Mutating a helical minibinder against a bacterial DUF3368 domain-containing protein

Our starting design is a minibinder of 63 residues that lays its first helix across a bacterial DUF3368 domain-containing protein, with its second helix making further contacts alongside. All structures and binding outcomes here come from computation, and none has been measured.

Target sequence: MTEPVVINASPLILLSRGDHLGLLQAFASEVWVPTPVAREIRQRGPTDITARALSTTDWLRVHPELPIPESIARRRLGAGESATLAIALEHRLTAIIDDLAGRRCAEGLGLSLRGTLGIVLAAKRRGLIPAARPILADLIAGGLYLSERVLDEALRRVDE

Starting design: RRRKTRRERLEEVFDEMEDLFNLALDLYQIFSESGSPEEFEKFLREFIELFRELLREARRIAR

Backbone model:
Amino acid sequence: MTEPVVINASPLILLSRGDHLGLLQAFASEVWVPTPVAREIRQRGPTDITARALSTTDWLRVHPELPIPESIARRRLGAGESATLAIALEHRLTAIIDDLAGRRCAEGLGLSLRGTLGIVLAAKRRGLIPAARPILADLIAGGLYLSERVLDEALRRVDE
Amino acid sequence: RRRKTRRERLEEVFDEMEDLFNLALDLYQIFSESGSPEEFEKFLREFIELFRELLREARRIAR
Repeated sequence: MTEPVVINASPLILLSRGDHLGLLQAFASEVWVPTPVAREIRQRGPTDITARALSTTDWLRVHPELPIPESIARRRLGAGESATLAIALEHRLTAIIDDLAGRRCAEGLGLSLRGTLGIVLAAKRRGLIPAARPILADLIAGGLYLSERVLDEALRRVDE
Repeated sequence: RRRKTRRERLEEVFDEMEDLFNLALDLYQIFSESGSPEEFEKFLREFIELFRELLREARRIAR
């Protein structure tokens, strides 16, 4: 059993919209969703694809929010980012987060981090998917903002 | 289609620089796990060149 990872709202929404939520299980058997992140997703409504995934997916575990350390609070991040980082810091877990300010905070704390793009690239390099390009296309259609130049560079790194 | 303003063009370049930096963070994590320092060094050289290209473009637009 692998240790869990902690996920913020943006990567959870993007992966569920593209029907690629299962990629997370390549990195952990259980994914912790902080209460503020779960709340944000549920506010999208009971018919929202991500809200439904949260209620029907047994390996997505809602985790109580922990107190936010000053090292995180001073960065003035969103509630979901702060909660994700606080749990990851307390338990020494990988944070899955896309927001640059949150990722810089994680780096400054010495935390392991992955973004949505990084999950797809890692899955390709591990041979878990045959190609990254079609998955990234689905994610872009679902709202992942990524310039064509950076997309081309990312795909080059996985021989596509 | 409406022509983009100078500010809009600069914002696009800065957004792209942010995307490139986020890619670098993802690849750093991936390469640190695989233990491939030669592969990361090659990426880093290409990243620096892409970043320089974006910086030159921003300066040209701002001129």

The site is rich in arginine. At its center, binder D26 forms a salt bridge with target R103 and hydrogen bonds to the backbone of G115 and G118. On either side, binder L23 and I30 rest on partly hydrophobic patches, while binder glutamates farther out pair with target R114, R125, R126, R149 and R157. Each mutant is compared with its parent, the best design so far.

1. Binder L27, in the first helix, lies against target R157, so what happens with L to D at position 27? Predicted binding is sharply reduced. The aspartate forms salt bridges with target R125 and R157, but binder L23, Q29 and I30 lose their respective contacts with V150, R114 and L121. The new charge pairs apparently cannot make up for the lost packing.

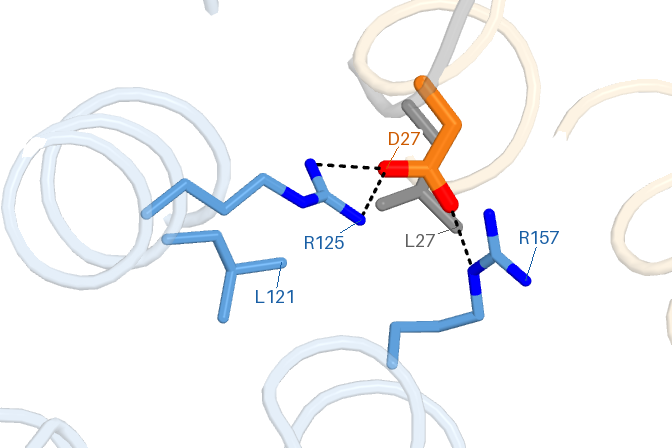
L to D at binder position 27 near target L121, R125 and R157, with the old side chain gray, the new one orange and target residues blue. These views use one predicted model apiece and draw its polar contacts as dashes; the discussion ignores those that don't recur across predictions.

2. Binder E33 pairs with target R114 and R126, E39 with R125, and E46 with R157. What if we combine E to R at position 33, E to K at position 39 and E to D at position 46? The mutant ranks far worse. D46 keeps its salt bridge, but R33 and K39 now face arginines. Repulsion is the likely cause, though this mutant cannot apportion the blame.

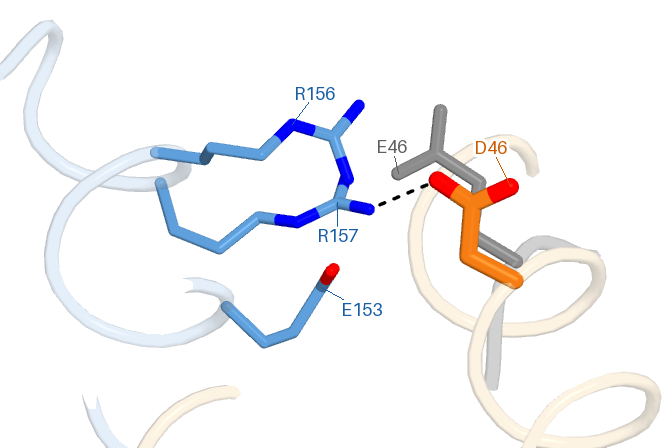
E to D at binder position 46, with target E153, R156 and R157.

3. In the first helix, E16 contacts target S147 and R149, D19 touches L146, V150 and the S147 backbone, and L25 leans on R103. How do E to Q at position 16, D to I at position 19 and L to E at position 25 fare together? The modelled interface deteriorates greatly. Q16 gains backbone hydrogen bonds but loses R149, I19 retains only L146, and E25 pairs with R103 while approaching the target's negative E107. Losing the aspartate's hydrogen bond may matter, but the effects are entangled.

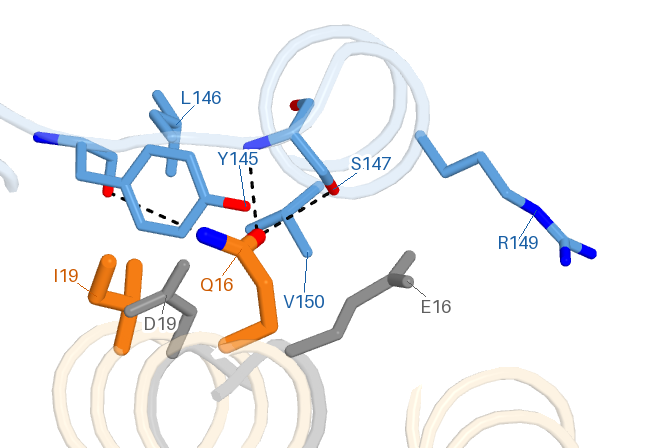
E to Q at binder position 16 and D to I at position 19, with target Y145, L146, S147, R149 and V150.

4. On the second helix, L50 touches target E153. What does L to I at position 50 do? Predicted binding is improved, and this mutant becomes the parent. I50 reaches target R149 as well as E153, and binder F43 and E46 settle against E153, although E46 loses its salt bridge to R157. The differently branched side chain probably lets this helix fit more closely.

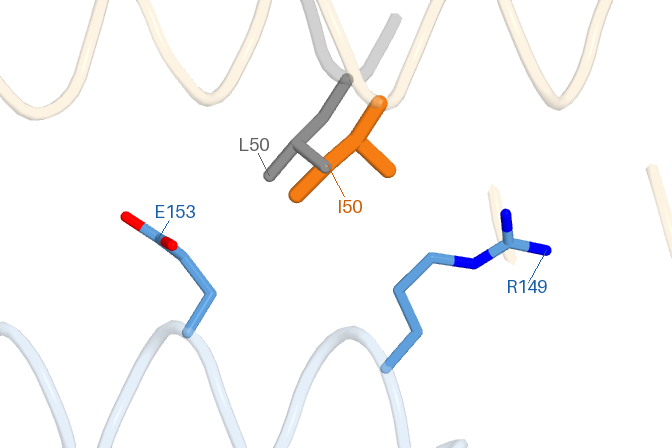
L to I at binder position 50, with target R149 and E153.

5. Binder L25 rests on target R103, so what should we expect from L to M at position 25? Predicted binding is essentially unchanged, and the parent stays. Methionine spreads over target L100, R103 and R104, while the binder loses contacts with Y145 and S112 elsewhere. The gains and losses may cancel.

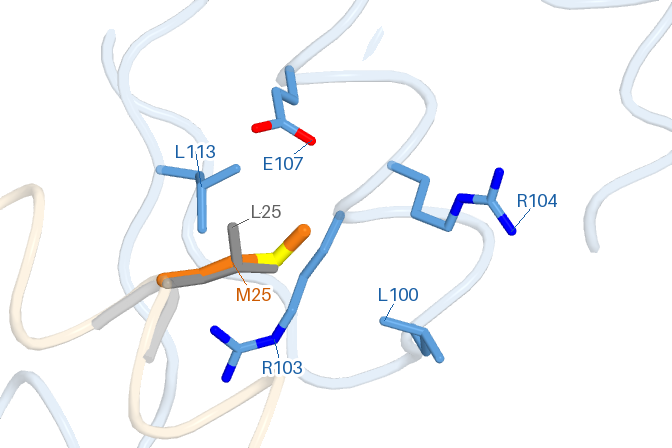
L to M at binder position 25, with target L100, R103, R104, E107 and L113.

6. At the end of the first helix, S34 only grazes target R125. How does S to T at position 34 compare? It ranks worse. Threonine makes equally little contact, and binder E46 trades its contact with target E153 for salt bridges to R156 and R157. These changes do not clearly explain the decline.

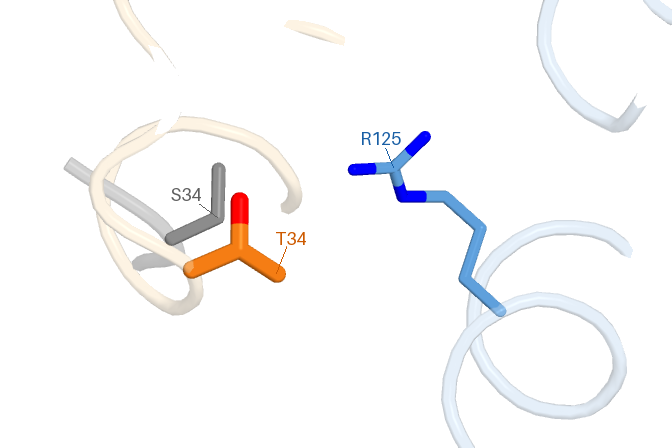
S to T at binder position 34, with target R125.

7. Binder Q29 hydrogen bonds to target S112 and lies against R114. What comes of Q to W at position 29? The mutant ranks about level with the parent and is not kept. Tryptophan merely brushes target L113 and R114, while binder I30 and F31 gain contacts with G118 and R157. The glutamine's hydrogen bond seems dispensable.

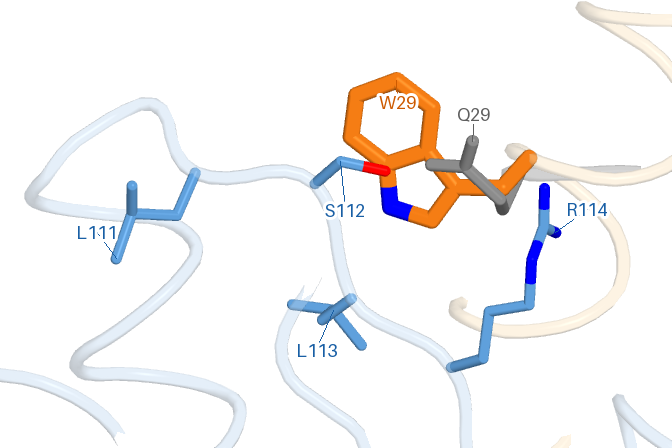
Q to W at binder position 29, with target L111, S112, L113 and R114.

8. Binder E33 bridges target R114 and R126. What does E to R at position 33 do by itself? We get what is expected to be a much weaker binder. Both salt bridges vanish, and a positive side chain sits beside two others. This reversal alone could account for a drop like that of the second mutant.

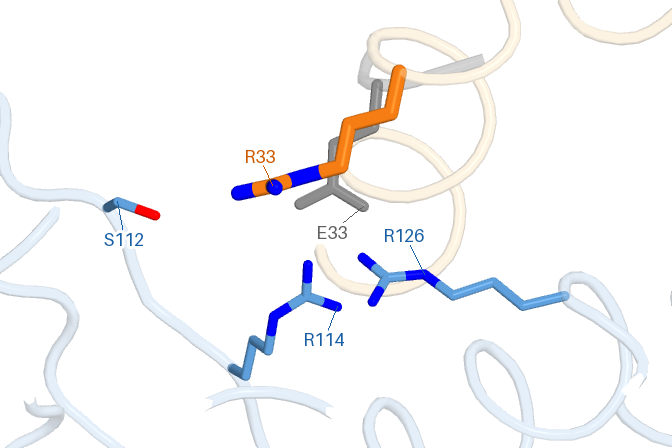
E to R at binder position 33, with target S112, R114 and R126.

9. Farther along the second helix, the parent's E57 pairs with target R149. What follows from E to H at position 57? Predicted binding is reduced. Histidine finds no lasting partner, and binder F43 and E46 come away from target E153. E46 gains salt bridges to R156 and R157, but these apparently do not replace what is lost.

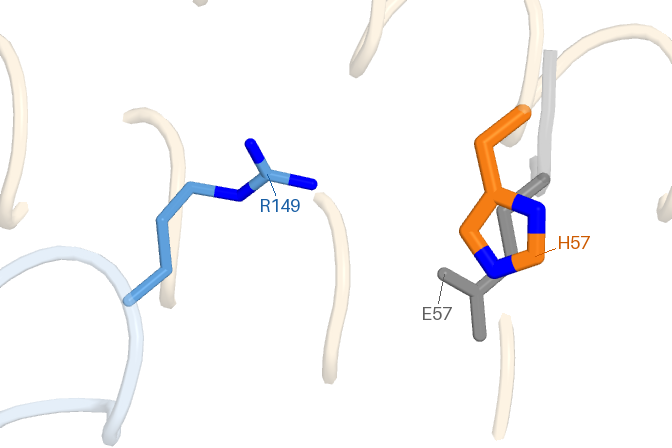
E to H at binder position 57, with target R149.

10. Binder L25 and L27 lie on target R103 and R157, and E39 pairs with R125. What about L to N at position 25, L to I at position 27 and E to L at position 39? The modelled interface deteriorates markedly. I27 still meets R157, but N25 and L39 hardly reach the target, and binder D26 loses its hydrogen bond to G115. Lost packing and lost polar contacts could both contribute, and no single mutation can be blamed.

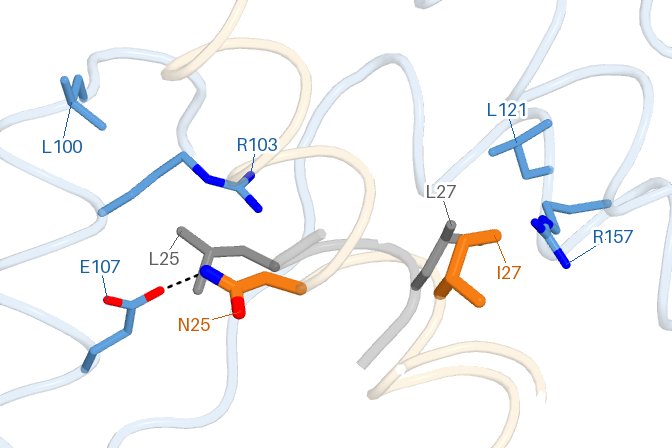
L to N at binder position 25 and L to I at position 27, with target L100, R103, E107, L121 and R157.

11. Binder E18 touches target L100, D26 holds R103, G115 and G118, and L54 touches R149. Where do E to L at position 18, D to R at position 26 and L to Y at position 54 lead? The mutant ranks far worse. It cannot be placed reliably on the target, so its contacts are unknown. Arginine beside target R103 is a natural suspect, but the other mutations may contribute.

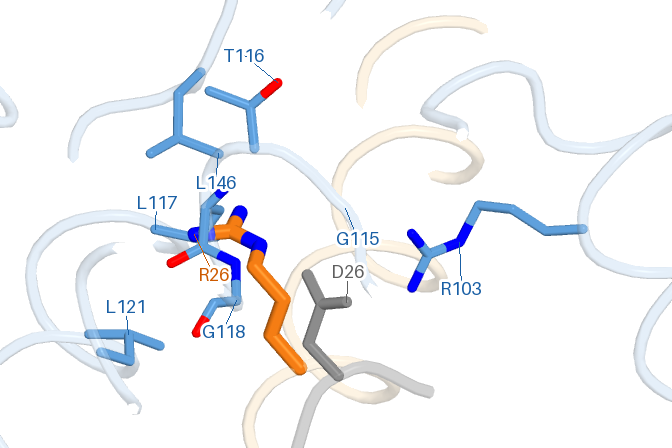
D to R at binder position 26, overlaid on the parent's pose, with target R103, G115, T116, L117, G118, L121 and L146.

12. Binder S34 still sits at the fringe of target R125. What happens with S to E at position 34? The modelled interface improves, and we carry this mutation forward. Glutamate lies against R125 and forms a salt bridge with it, leaving other contacts intact. It probably supplies the reach and charge that serine and threonine lack.

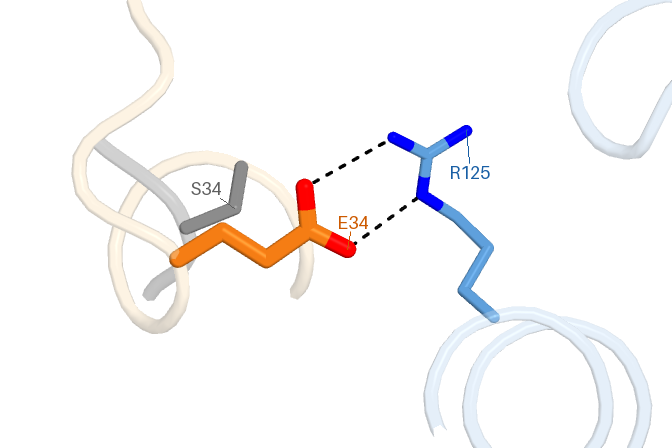
S to E at binder position 34, with target R125.

13. In the second helix, E53 has a salt bridge to target R149. How does E to Q at position 53 fare? Predicted binding is about the same, so the parent stands. Glutamine hydrogen bonds to the same arginine, which suggests that this position does not need a charge.

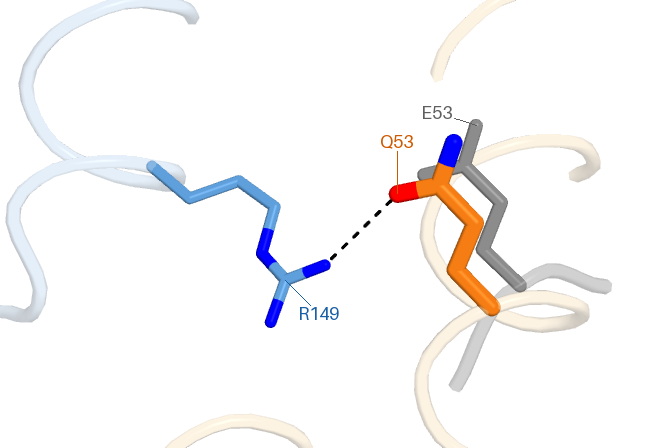
E to Q at binder position 53, with target R149.

14. Binder E16 engages target S147 and R149, N22 hydrogen bonds to R103, and K42 scarcely meets R157. What do E to Q at position 16, N to R at position 22 and K to D at position 42 give? This mutant is expected to be a stronger binder and becomes the parent. Q16 only rests on S147, R22 keeps packing and a backbone hydrogen bond with R103, and D42 remains marginal. Binder D15 gains contact with target Y145 and D19 adds a hydrogen bond to S147, while E53 loses its salt bridge. A better fit along that loop, or less positive charge near R157, might explain the gain, but neither is isolated.

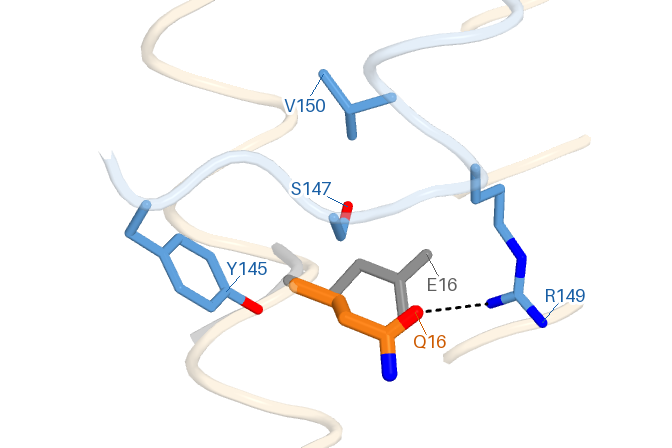
E to Q at binder position 16, with target Y145, S147, R149 and V150.

15. Binder Q16 now touches target S147. What if we go back, with Q to E at position 16? The ranking hardly moves, and Q16 stays. Glutamate recovers its hydrogen bond to S147, and both it and binder E53 pair with R149 again. The preceding gain therefore probably comes from position 22, position 42 or both.

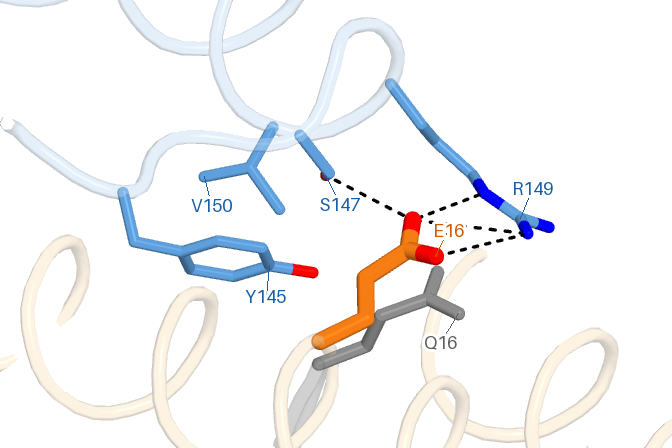
Q to E at binder position 16, with target Y145, S147, R149 and V150.

16. Binder E34 pairs with target R125, so what does E to K at position 34 bring? Predicted binding is reduced. Lysine makes no persistent contact with the target, although binder I30 now touches R125. This supports the idea that glutamate helps through its charge, and that length alone is insufficient.

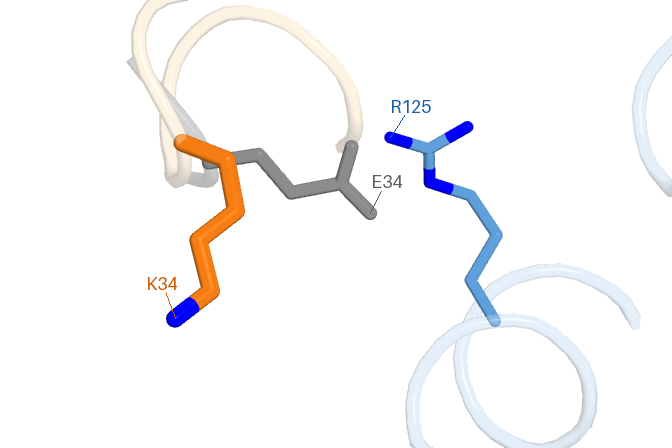
E to K at binder position 34, with target R125.

17. Binder R22 lies against target R103 and shares a backbone hydrogen bond with it. What about R to K at position 22? Predicted binding is effectively unchanged, and the parent is retained. Lysine preserves both interactions and adds target L100 and the D98 backbone, while binder L23 loses L117. Either long, basic side chain seems to serve.

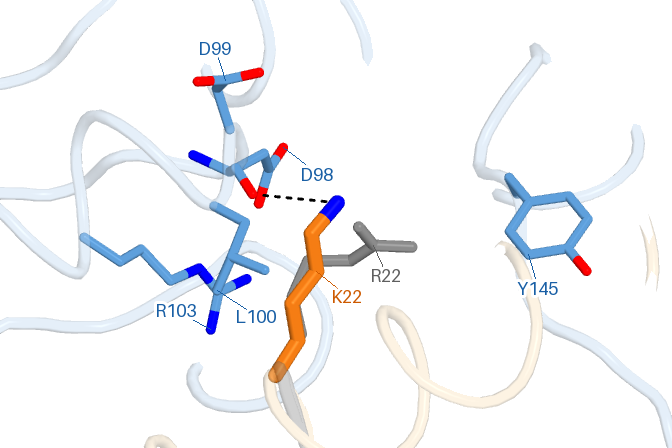
R to K at binder position 22, with target D98, D99, L100, R103 and Y145.

18. Binder D26 pairs with target R103 and hydrogen bonds to the backbone of G115 and G118. What does D to Y at position 26 do? Predicted binding is greatly reduced, and no dependable bound arrangement emerges. Tyrosine is probably too bulky here, and it lacks the carboxylate that engages arginine and backbone together.

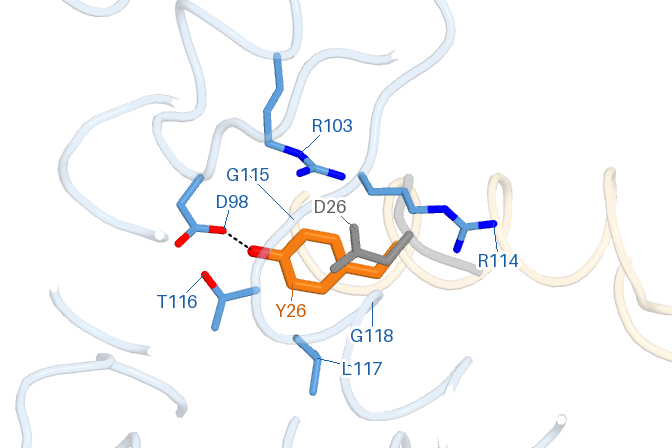
D to Y at binder position 26, with target D98, R103, R114, G115, T116, L117 and G118.

The best design overall is mutant 14, which ranks far better than the start and has a confidently predicted interface. It carries E to Q at position 16, N to R at position 22, S to E at position 34, K to D at position 42 and L to I at position 50.

Final design: RRRKTRRERLEEVFDQMEDLFRLALDLYQIFSEEGSPEEFEDFLREFIEIFRELLREARRIAR

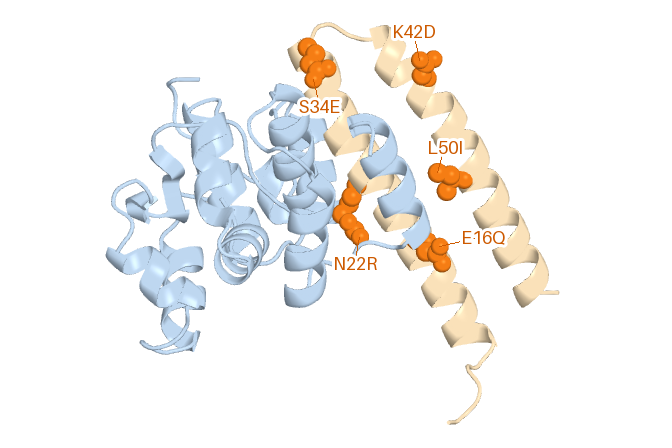
The final complex, with the target pale blue, the binder pale orange and side chains that differ from the start as orange spheres.

What, then, does this target want? The predictions favor a small acid at binder position 26, where aspartate meets target R103 and the backbone of G115 and G118. Around it they favor glutamates facing target arginines: position 33 for R114 and R126, position 34 for R125, and position 57 for R149. They also favor hydrophobic packing, with leucine at position 27 and isoleucine at position 50. The best design retains binder D19, L23, I30 and E39 at the interface and adds R22 and D42, though their separate contributions are unresolved. Positions 16, 22, 25, 29 and 53 each tolerate at least one alternative.

The predictions disfavor bulky side chains at position 26, positive charges at positions 33 and 34, threonine at position 34 and histidine at position 57. They also warn against placing an acid beside every target arginine: aspartate at position 27 gains salt bridges at the expense of packing and ranks far worse, whereas glutamate at position 34 adds one without disturbing its neighbors and ranks better.